Mutating a minibinder against a family 4 glycosyltransferase

The target was a glycosyltransferase family 4 protein from Alphaproteobacteria.

Target sequence: MSGLNLVVLRDPVPVWDAAAPAPPGPRLDFELIRERISGQYVSSASLKSPLARRLAGGNSAMAAAFATFEVRAQAANVFTTGEEIAFRLLPLLNASSWKGRLFSVIHSSHSFKWRQAARLLGTAKVGTYFTVSTQQRDVLVQKAGLPADKVVFIHHSVDADFYDPSKAPAASGEGYVFACGLENRDYATLTAAAAQVPWPVRVQAYGFFPQADARDEGLPANLEINRTRLSHDDLRARYAGARFVVVPLHAVPYAAGATGILEAMAMGKAVIATQSSGLADYIAPDTILKVPAGDPARLADAMGALWRDPAACEEMGRANREWVLRHASIERYTAAIADRILAD

Starting binder: MSDDDDDDELSKEILELLRKFFKDNPENAEEAFELYMAYKRMKRNGSSDDDLLEAQQKVFSFLFENISDGEDGERRIEILNSIFQKLFA

Backbone model:
Amino acid sequence: MSGLNLVVLRDPVPVWDAAAPAPPGPRLDFELIRERISGQYVSSASLKSPLARRLAGGNSAMAAAFATFEVRAQAANVFTTGEEIAFRLLPLLNASSWKGRLFSVIHSSHSFKWRQAARLLGTAKVGTYFTVSTQQRDVLVQKAGLPADKVVFIHHSVDADFYDPSKAPAASGEGYVFACGLENRDYATLTAAAAQVPWPVRVQAYGFFPQADARDEGLPANLEINRTRLSHDDLRARYAGARFVVVPLHAVPYAAGATGILEAMAMGKAVIATQSSGLADYIAPDTILKVPAGDPARLADAMGALWRDPAACEEMGRANREWVLRHASIERYTAAIADRILAD
Amino acid sequence: MSDDDDDDELSKEILELLRKFFKDNPENAEEAFELYMAYKRMKRNGSSDDDLLEAQQKVFSFLFENISDGEDGERRIEILNSIFQKLFA
């Protein structure tokens, strides 16, 4: 059997061009997977057929699926970074004589239509679907009816070699409470909690979805919101300067906010997180302080408990970093995926 | 019966299913049928099997992107499954 392993992305990345210097920052999980499986990248830019490109109509996930289909005869194993590629590619593979195996991380198992896609397409040419929460795995097995041995939970990961407190400048001054990210963040609750406390609160709001409105007038004097992009090194330094980190979320049944929790834990910080069923695999440690969603007074109380107790923050932070190294390191994540792809 | 007669019957079946799928939006039913007819023209013109599969996938993907949550979603899924079986049989 022709035995290429493919890593399929929507868009090309600088790693594809070995001549370009990579910017400093955390390692990319799909690049580590590619290295471990001796794989080759395919992306929307790889699509050669002009007809297929016209059919894709500007949809990069469709173009990536078509590009992969073009070269399928050379591929034994295909890994896609998400279901948007996998569920566009799998119908083509199912209808063809291809004998290989498809692997993908599935993020949107809570979506009715993506769950129905998983059910309708079956798993005859699927090696493994990976989920980053046990709740998502259970949805695919119980609601979409997928075989349990083809759906594997793994913790989402963080690069704890990059997010390492020893690699940041020593903190100075009294510090601050830090929060960052935009996905599913409840900054209204954090703002209201910040108004009830005297210590500095800093929010880094650059993210994947629209920036918070520039009309954030009337913010508490102790709250600072930064909406510009920080370098990876500067973000690491902001984590390092924090007394502790708050991850304020709306309650949702999926793992929104897990990356921010893991980054803070890797940096050895105490964490206050919103109690959310979708984050159960990430906030289970008793070293994560949990507060109800939408409750500024309870959040302010939790911040006060940690602000006034630096020894507790330090002890919780050490335990949090140890937990990440055991369960959620980028090495464990990428090895688990690569081992399934390379398995017989 | 001839292959042309079977193709005409299949096209009528697909159109009726598309009208049921998009019962509240006949413009989408027409767009989906045009994608299907584009596939049929490619088949008549001798396009490769891979090109034909990709054209069929475009029809499937268009329908799939128009499935909403809830009970109307269940109805549309059942119709989509019928169309899928006819497109990829």

Every structure and every change in binding described here was predicted by a computational model, and none was measured.

Variant 1. With p.Leu53Thr, the binder was predicted to bind better than the starting design. Leu53, in its third helix, had rested against the target's Phe69 and Ala95. The smaller threonine kept Phe69 and exchanged Ala95 for Leu92, while binder Glu54 came close to the similarly charged target Glu70. These contacts did not clearly explain the gain, but Thr53 was carried forward.

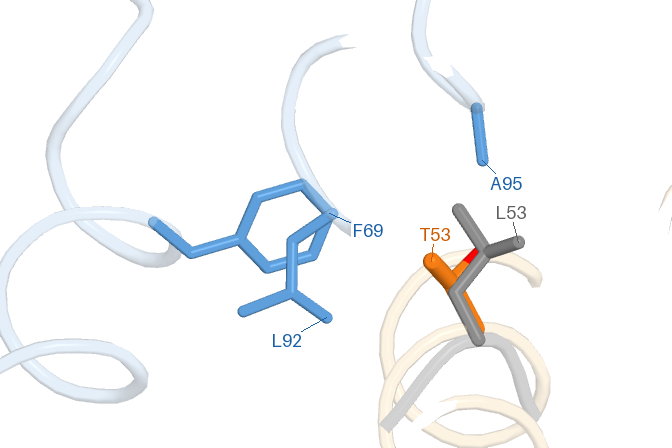
The p.Leu53Thr site with target Phe69, Leu92 and Ala95, showing the old side chain in gray, the new one in orange and target residues in blue. These views use one predicted model apiece and draw its polar contacts as dashes; only those that persist from model to model count as bonds in the text.

Variant 2. Computed binding went down sharply with p.Glu74Phe. Glu74, in the binder's fourth helix, had lain against target Phe112. Pairing aromatic rings might seem attractive, but the model could no longer place the binder reliably, perhaps because the rigid ring did not fit. Glu74 stayed.

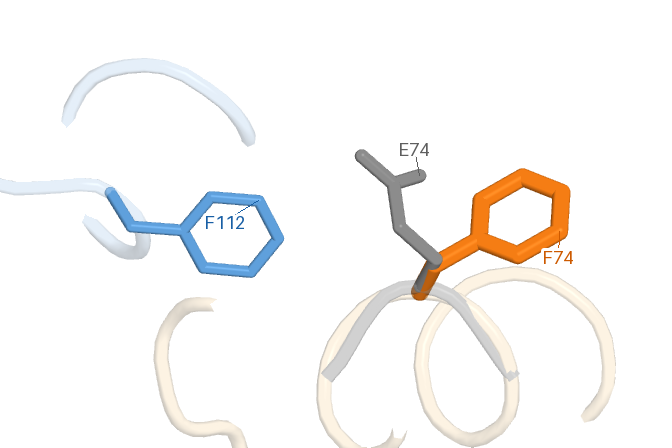
The p.Glu74Phe site beside target Phe112, with the variant laid onto the earlier design's pose.

Variant 3. The pair p.Asp50Met/p.Asn81Glu was predicted to impair binding severely. In the third helix, Asp50 had touched target Phe69 and formed a salt bridge with Arg72; in the fourth, Asn81 had met target Leu120. No dependable pose emerged. Methionine could not keep the bridge, and glutamate would put a charge beside a leucine, so either might have been responsible. Both were dropped.

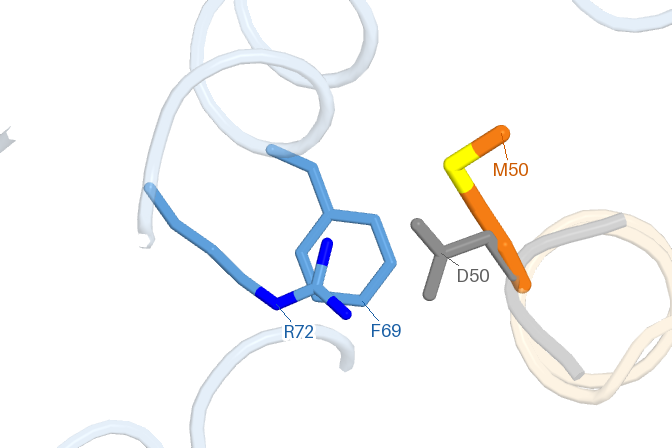
The p.Asp50Met site with target Phe69 and Arg72.

Variant 4. A design carrying p.Gln57Val/p.Glu74Phe was predicted to bind far worse than the best design so far. Gln57, in the third helix, had sat among target Phe66, Pro91 and Leu92, hydrogen bonding to the backbone of Arg88. Valine's side chain cannot make that bond, and the binder's placement became uncertain. However, Phe74 alone had already caused a large fall, so valine's share was unknown. Neither was kept.

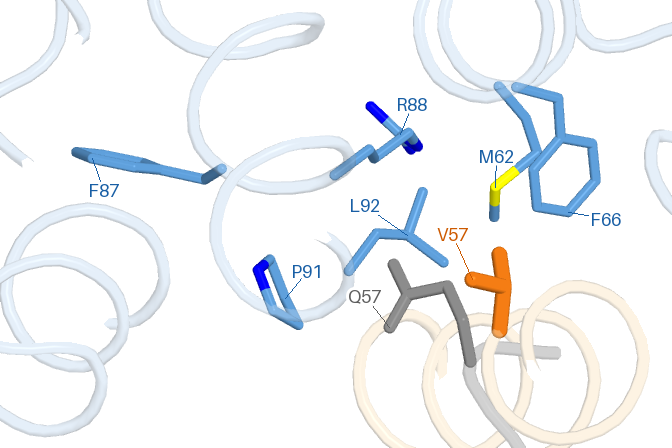
The p.Gln57Val site near target Phe66, Arg88, Pro91 and Leu92, with the variant laid onto the earlier design's pose.

Variant 5. On its own, p.Gln57Met lowered computed binding. Methionine has roughly glutamine's reach and might have suited the hydrophobic surroundings, yet it gave no trustworthy pose. This suggested that the amide's hydrogen bond to the target's Arg88 backbone mattered, and Gln57 was retained.

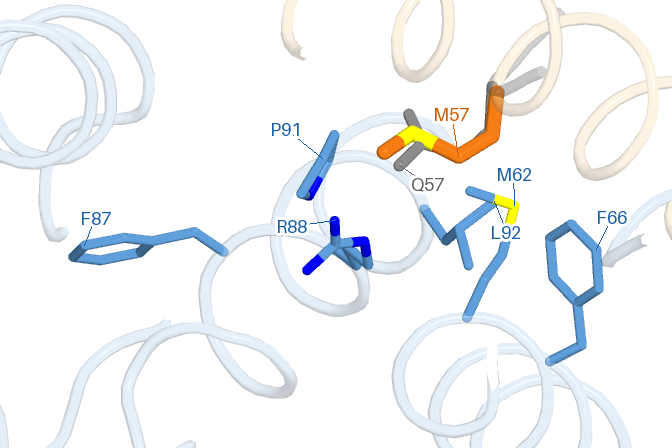
The p.Gln57Met site among target Phe66, Arg88, Pro91 and Leu92.

Variant 6. The mutation p.Thr53His was predicted to impair binding greatly. Threonine had nestled against target Phe69 and Leu92, whereas histidine left the arrangement of the complex in doubt. A stiff, polar ring probably suited this hydrophobic patch poorly, and it was discarded.

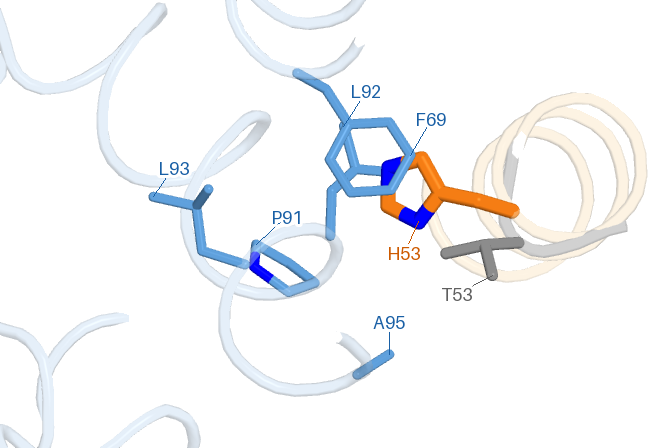
The p.Thr53His site near target Phe69, Leu92 and Ala95, with the variant laid onto the earlier design's pose.

Variant 7. With p.Gly73Ser, the binder was predicted to bind worse. Gly73, in the fourth helix, had only grazed target Phe112, and serine made fuller contact. Elsewhere, binder Phe84 reached target Leu121 and the Glu54 approach to target Glu70 eased, but binder Ile67 lost Phe112 and binder Phe60 lost Pro91. Even a small side chain may have nudged the helices out of position. Glycine remained.

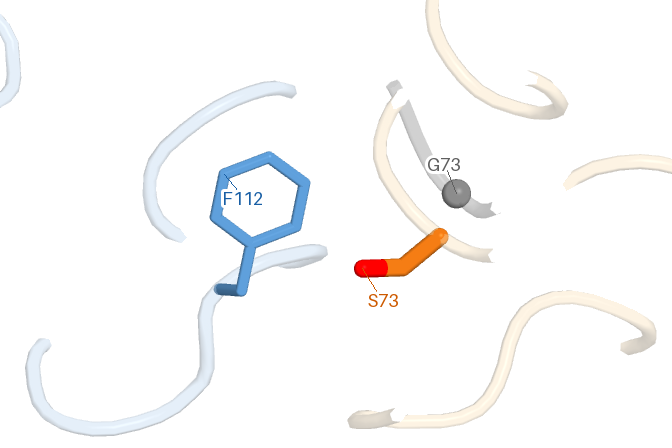
The p.Gly73Ser site beside target Phe112.

Variant 8. Computed binding went up substantially with p.Glu54Phe/p.Ser61Asp, both in the third helix. Glu54 had touched target Phe66 and Phe69, with its negative charge near Glu70. Phenylalanine removed that repulsion, kept both aromatic neighbors and also lay against Ala52, Glu70 and Leu92. Ser61 had merely brushed target Met62 and Arg88; aspartate settled against Met62 and formed a salt bridge with Arg88. Binder Phe60 lost target Pro91.

Both mutations made chemical sense, but their contributions could not be separated. Together they gave the new best design so far.

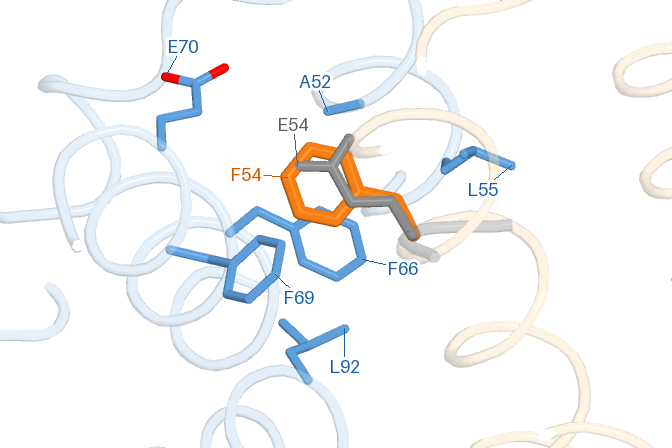
The p.Glu54Phe site with target Ala52, Phe66, Phe69, Glu70 and Leu92.

Variant 9. The combination p.Thr53Val/p.Glu74Ser left computed binding about the same. Valine, close to threonine in shape, kept target Leu92 but lost Phe69, while serine scarcely reached target Phe112. Unless the effects cancelled, neither threonine's hydroxyl nor glutamate's charge was essential, which pointed to bulk as the earlier trouble with Phe74. The pair was not adopted.

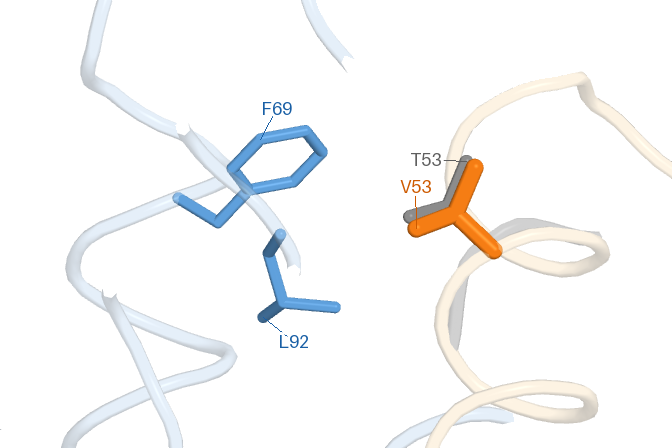
The p.Thr53Val site with target Phe69 and Leu92.

Variant 10. Predicted binding was essentially unchanged by p.Asp8Lys. This position in the binder's first helix had no persistent contact with the target before or after, which probably explained why reversing its charge mattered so little. Asp8 stayed.

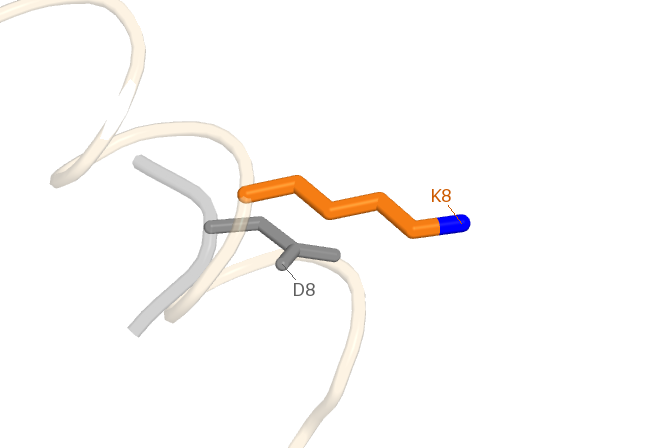
The p.Asp8Lys site, with no target residue close enough to be drawn.

Variant 11. The mutation p.Ile67Phe was predicted to impair binding. In the loop between the binder's third and fourth helices, both side chains touched target Phe112 and Lys113. Binder Phe60 gained Pro91 and Leu120, and binder Leu80 also reached Leu120, but binder Glu74 lost Phe112. The contacts offered no clear explanation, though the ring may have crowded this corner. Isoleucine was kept.

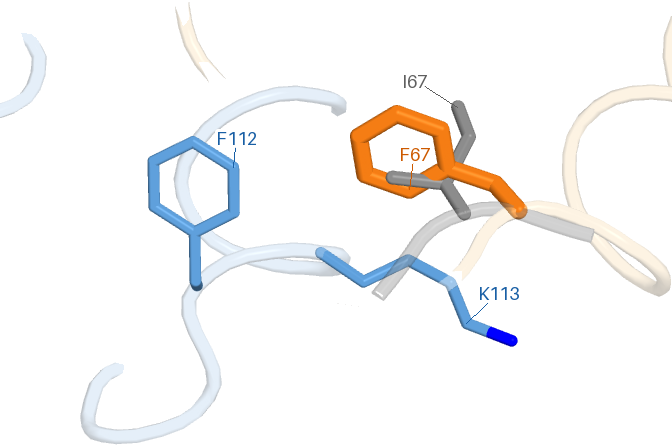
The p.Ile67Phe site with target Phe112 and Lys113.

Variant 12. Computed binding went up with p.Thr53Leu, a return to the original residue. Leucine kept target Phe69 and traded Leu92 back for Ala95. Binder Gln57 gained side contact with target Arg88 and lost Pro91, while binder Asp69 left target Phe112.

Why had the preference reversed? The binder now carried Phe54 and Asp61, and with Phe54 covering Leu92, reaching toward Ala95 may have become more useful. This became the best design so far.

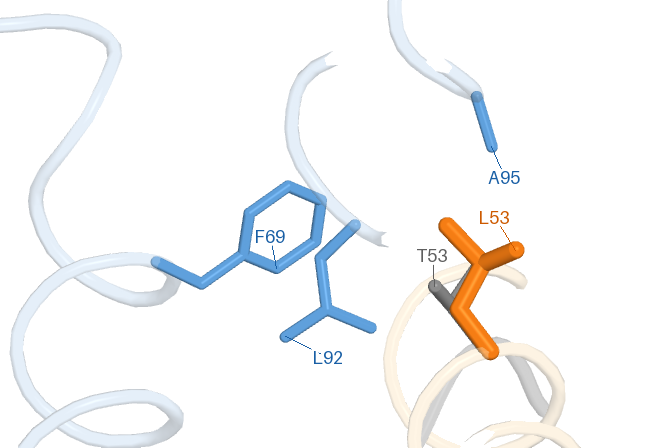
The p.Thr53Leu site with target Phe69, Leu92 and Ala95.

Variant 13. With p.Asp50Glu, the binder was predicted to bind about as well as before. The longer acid preserved both the contact with target Phe69 and the salt bridge to Arg72, and binder Gln57 regained target Pro91. Either length apparently served, and Asp50 remained.

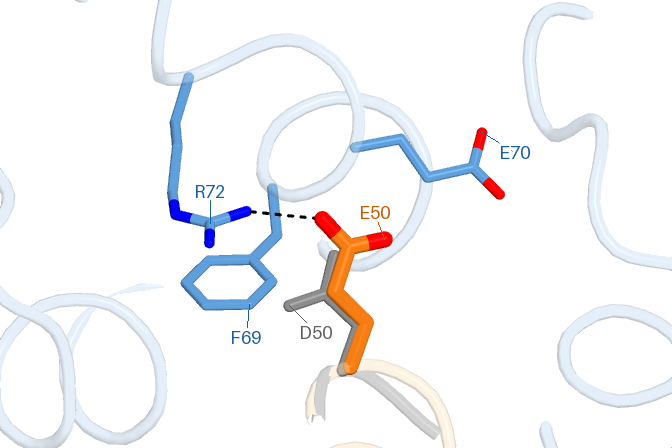
The p.Asp50Glu site with target Phe69, Glu70 and Arg72.

Variant 14. Computed binding held roughly steady with p.Asp51Glu. In the third helix, Asp51 had hydrogen bonded to target Ser49 and leaned on Leu51. Glutamate kept only Leu51, and binder Gln57 lost its side contact with target Arg88. The Ser49 bond therefore seemed dispensable, but the mutation offered no advantage and was left out.

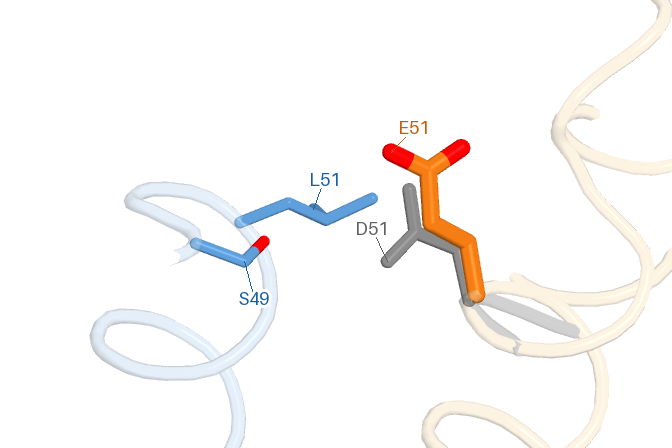
The p.Asp51Glu site with target Ser49 and Leu51.

Variant 15. A binder with p.Phe64Ala was predicted to bind worse. Late in the third helix, Phe64 had lain against target Lys113, Trp114 and Ala117, whereas alanine only skimmed Lys113. Binder Leu53 also lost Ala95. Binder Phe54, Gln57 and Asp69 picked up target Glu70, Pro91 and Phe112, respectively, but apparently could not make up for the surface the ring had buried. Phe64 was retained.

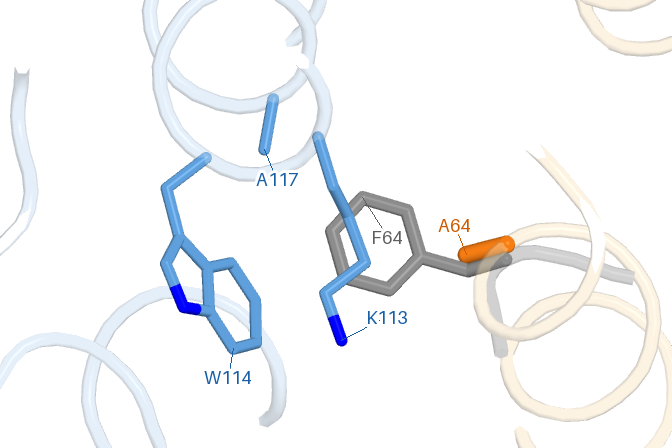
The p.Phe64Ala site with target Lys113, Trp114 and Ala117.

Variant 16. Computed binding went down steeply with p.Phe54Arg. Phenylalanine had fitted among target Ala52, Phe66, Phe69 and Leu92. Arginine might have paired with nearby Glu70, but it found no lasting partner, and the binder adopted a different pose. The pocket seemed to favor a hydrophobic ring over a long, charged chain, and Phe54 stayed.

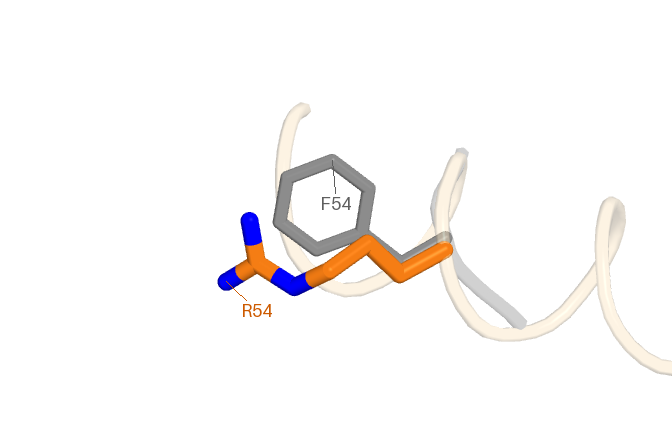
The p.Phe54Arg site, with the old binder laid onto the new pose and no target residue close enough to be drawn.

The best design overall was variant 12, which differed from the start only by p.Glu54Phe/p.Ser61Asp. It was predicted to bind far better than the starting design, with a confidently modelled interface.

Final binder: MSDDDDDDELSKEILELLRKFFKDNPENAEEAFELYMAYKRMKRNGSSDDDLLFAQQKVFDFLFENISDGEDGERRIEILNSIFQKLFA

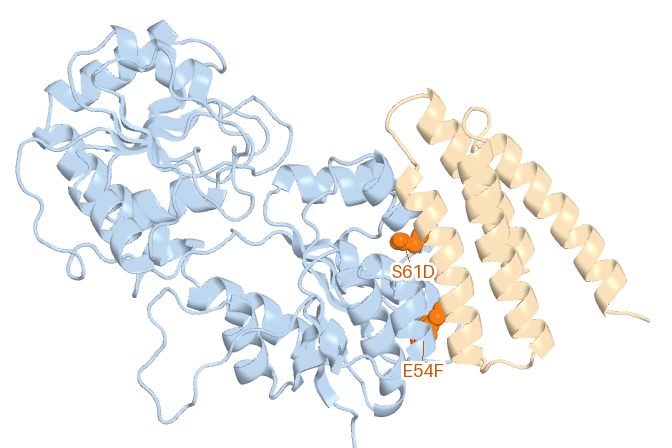
The whole final complex, with the target in pale blue, the binder in pale orange and the side chains that differ from the start as orange spheres.

What did this target want from a binder? The predictions favored an interface carried mainly by the third helix, with hydrophobic side chains at both ends: Phe54 in the pocket formed by target Ala52, Phe66, Phe69 and Leu92, and Phe64 against target Trp114. Beside Phe54, they preferred leucine at binder position 53, although threonine had done better in the starting background.

They also favored well-placed polar groups: Gln57, whose amide could reach the target's Arg88 backbone, and Asp61, tested only alongside Phe54, opposite that arginine's charge. Either acid at binder position 50 paired with target Arg72. Binder Lys58 and Glu65 also made polar contacts, with the target's Leu55 backbone and with Arg88 and Lys113, respectively, but were never varied.

The predictions argued against charge at binder position 54, histidine at 53, methionine at 57 and alanine at 64. Around target Phe112, they favored keeping Gly73 and avoiding aromatic rings at binder positions 67 and 74.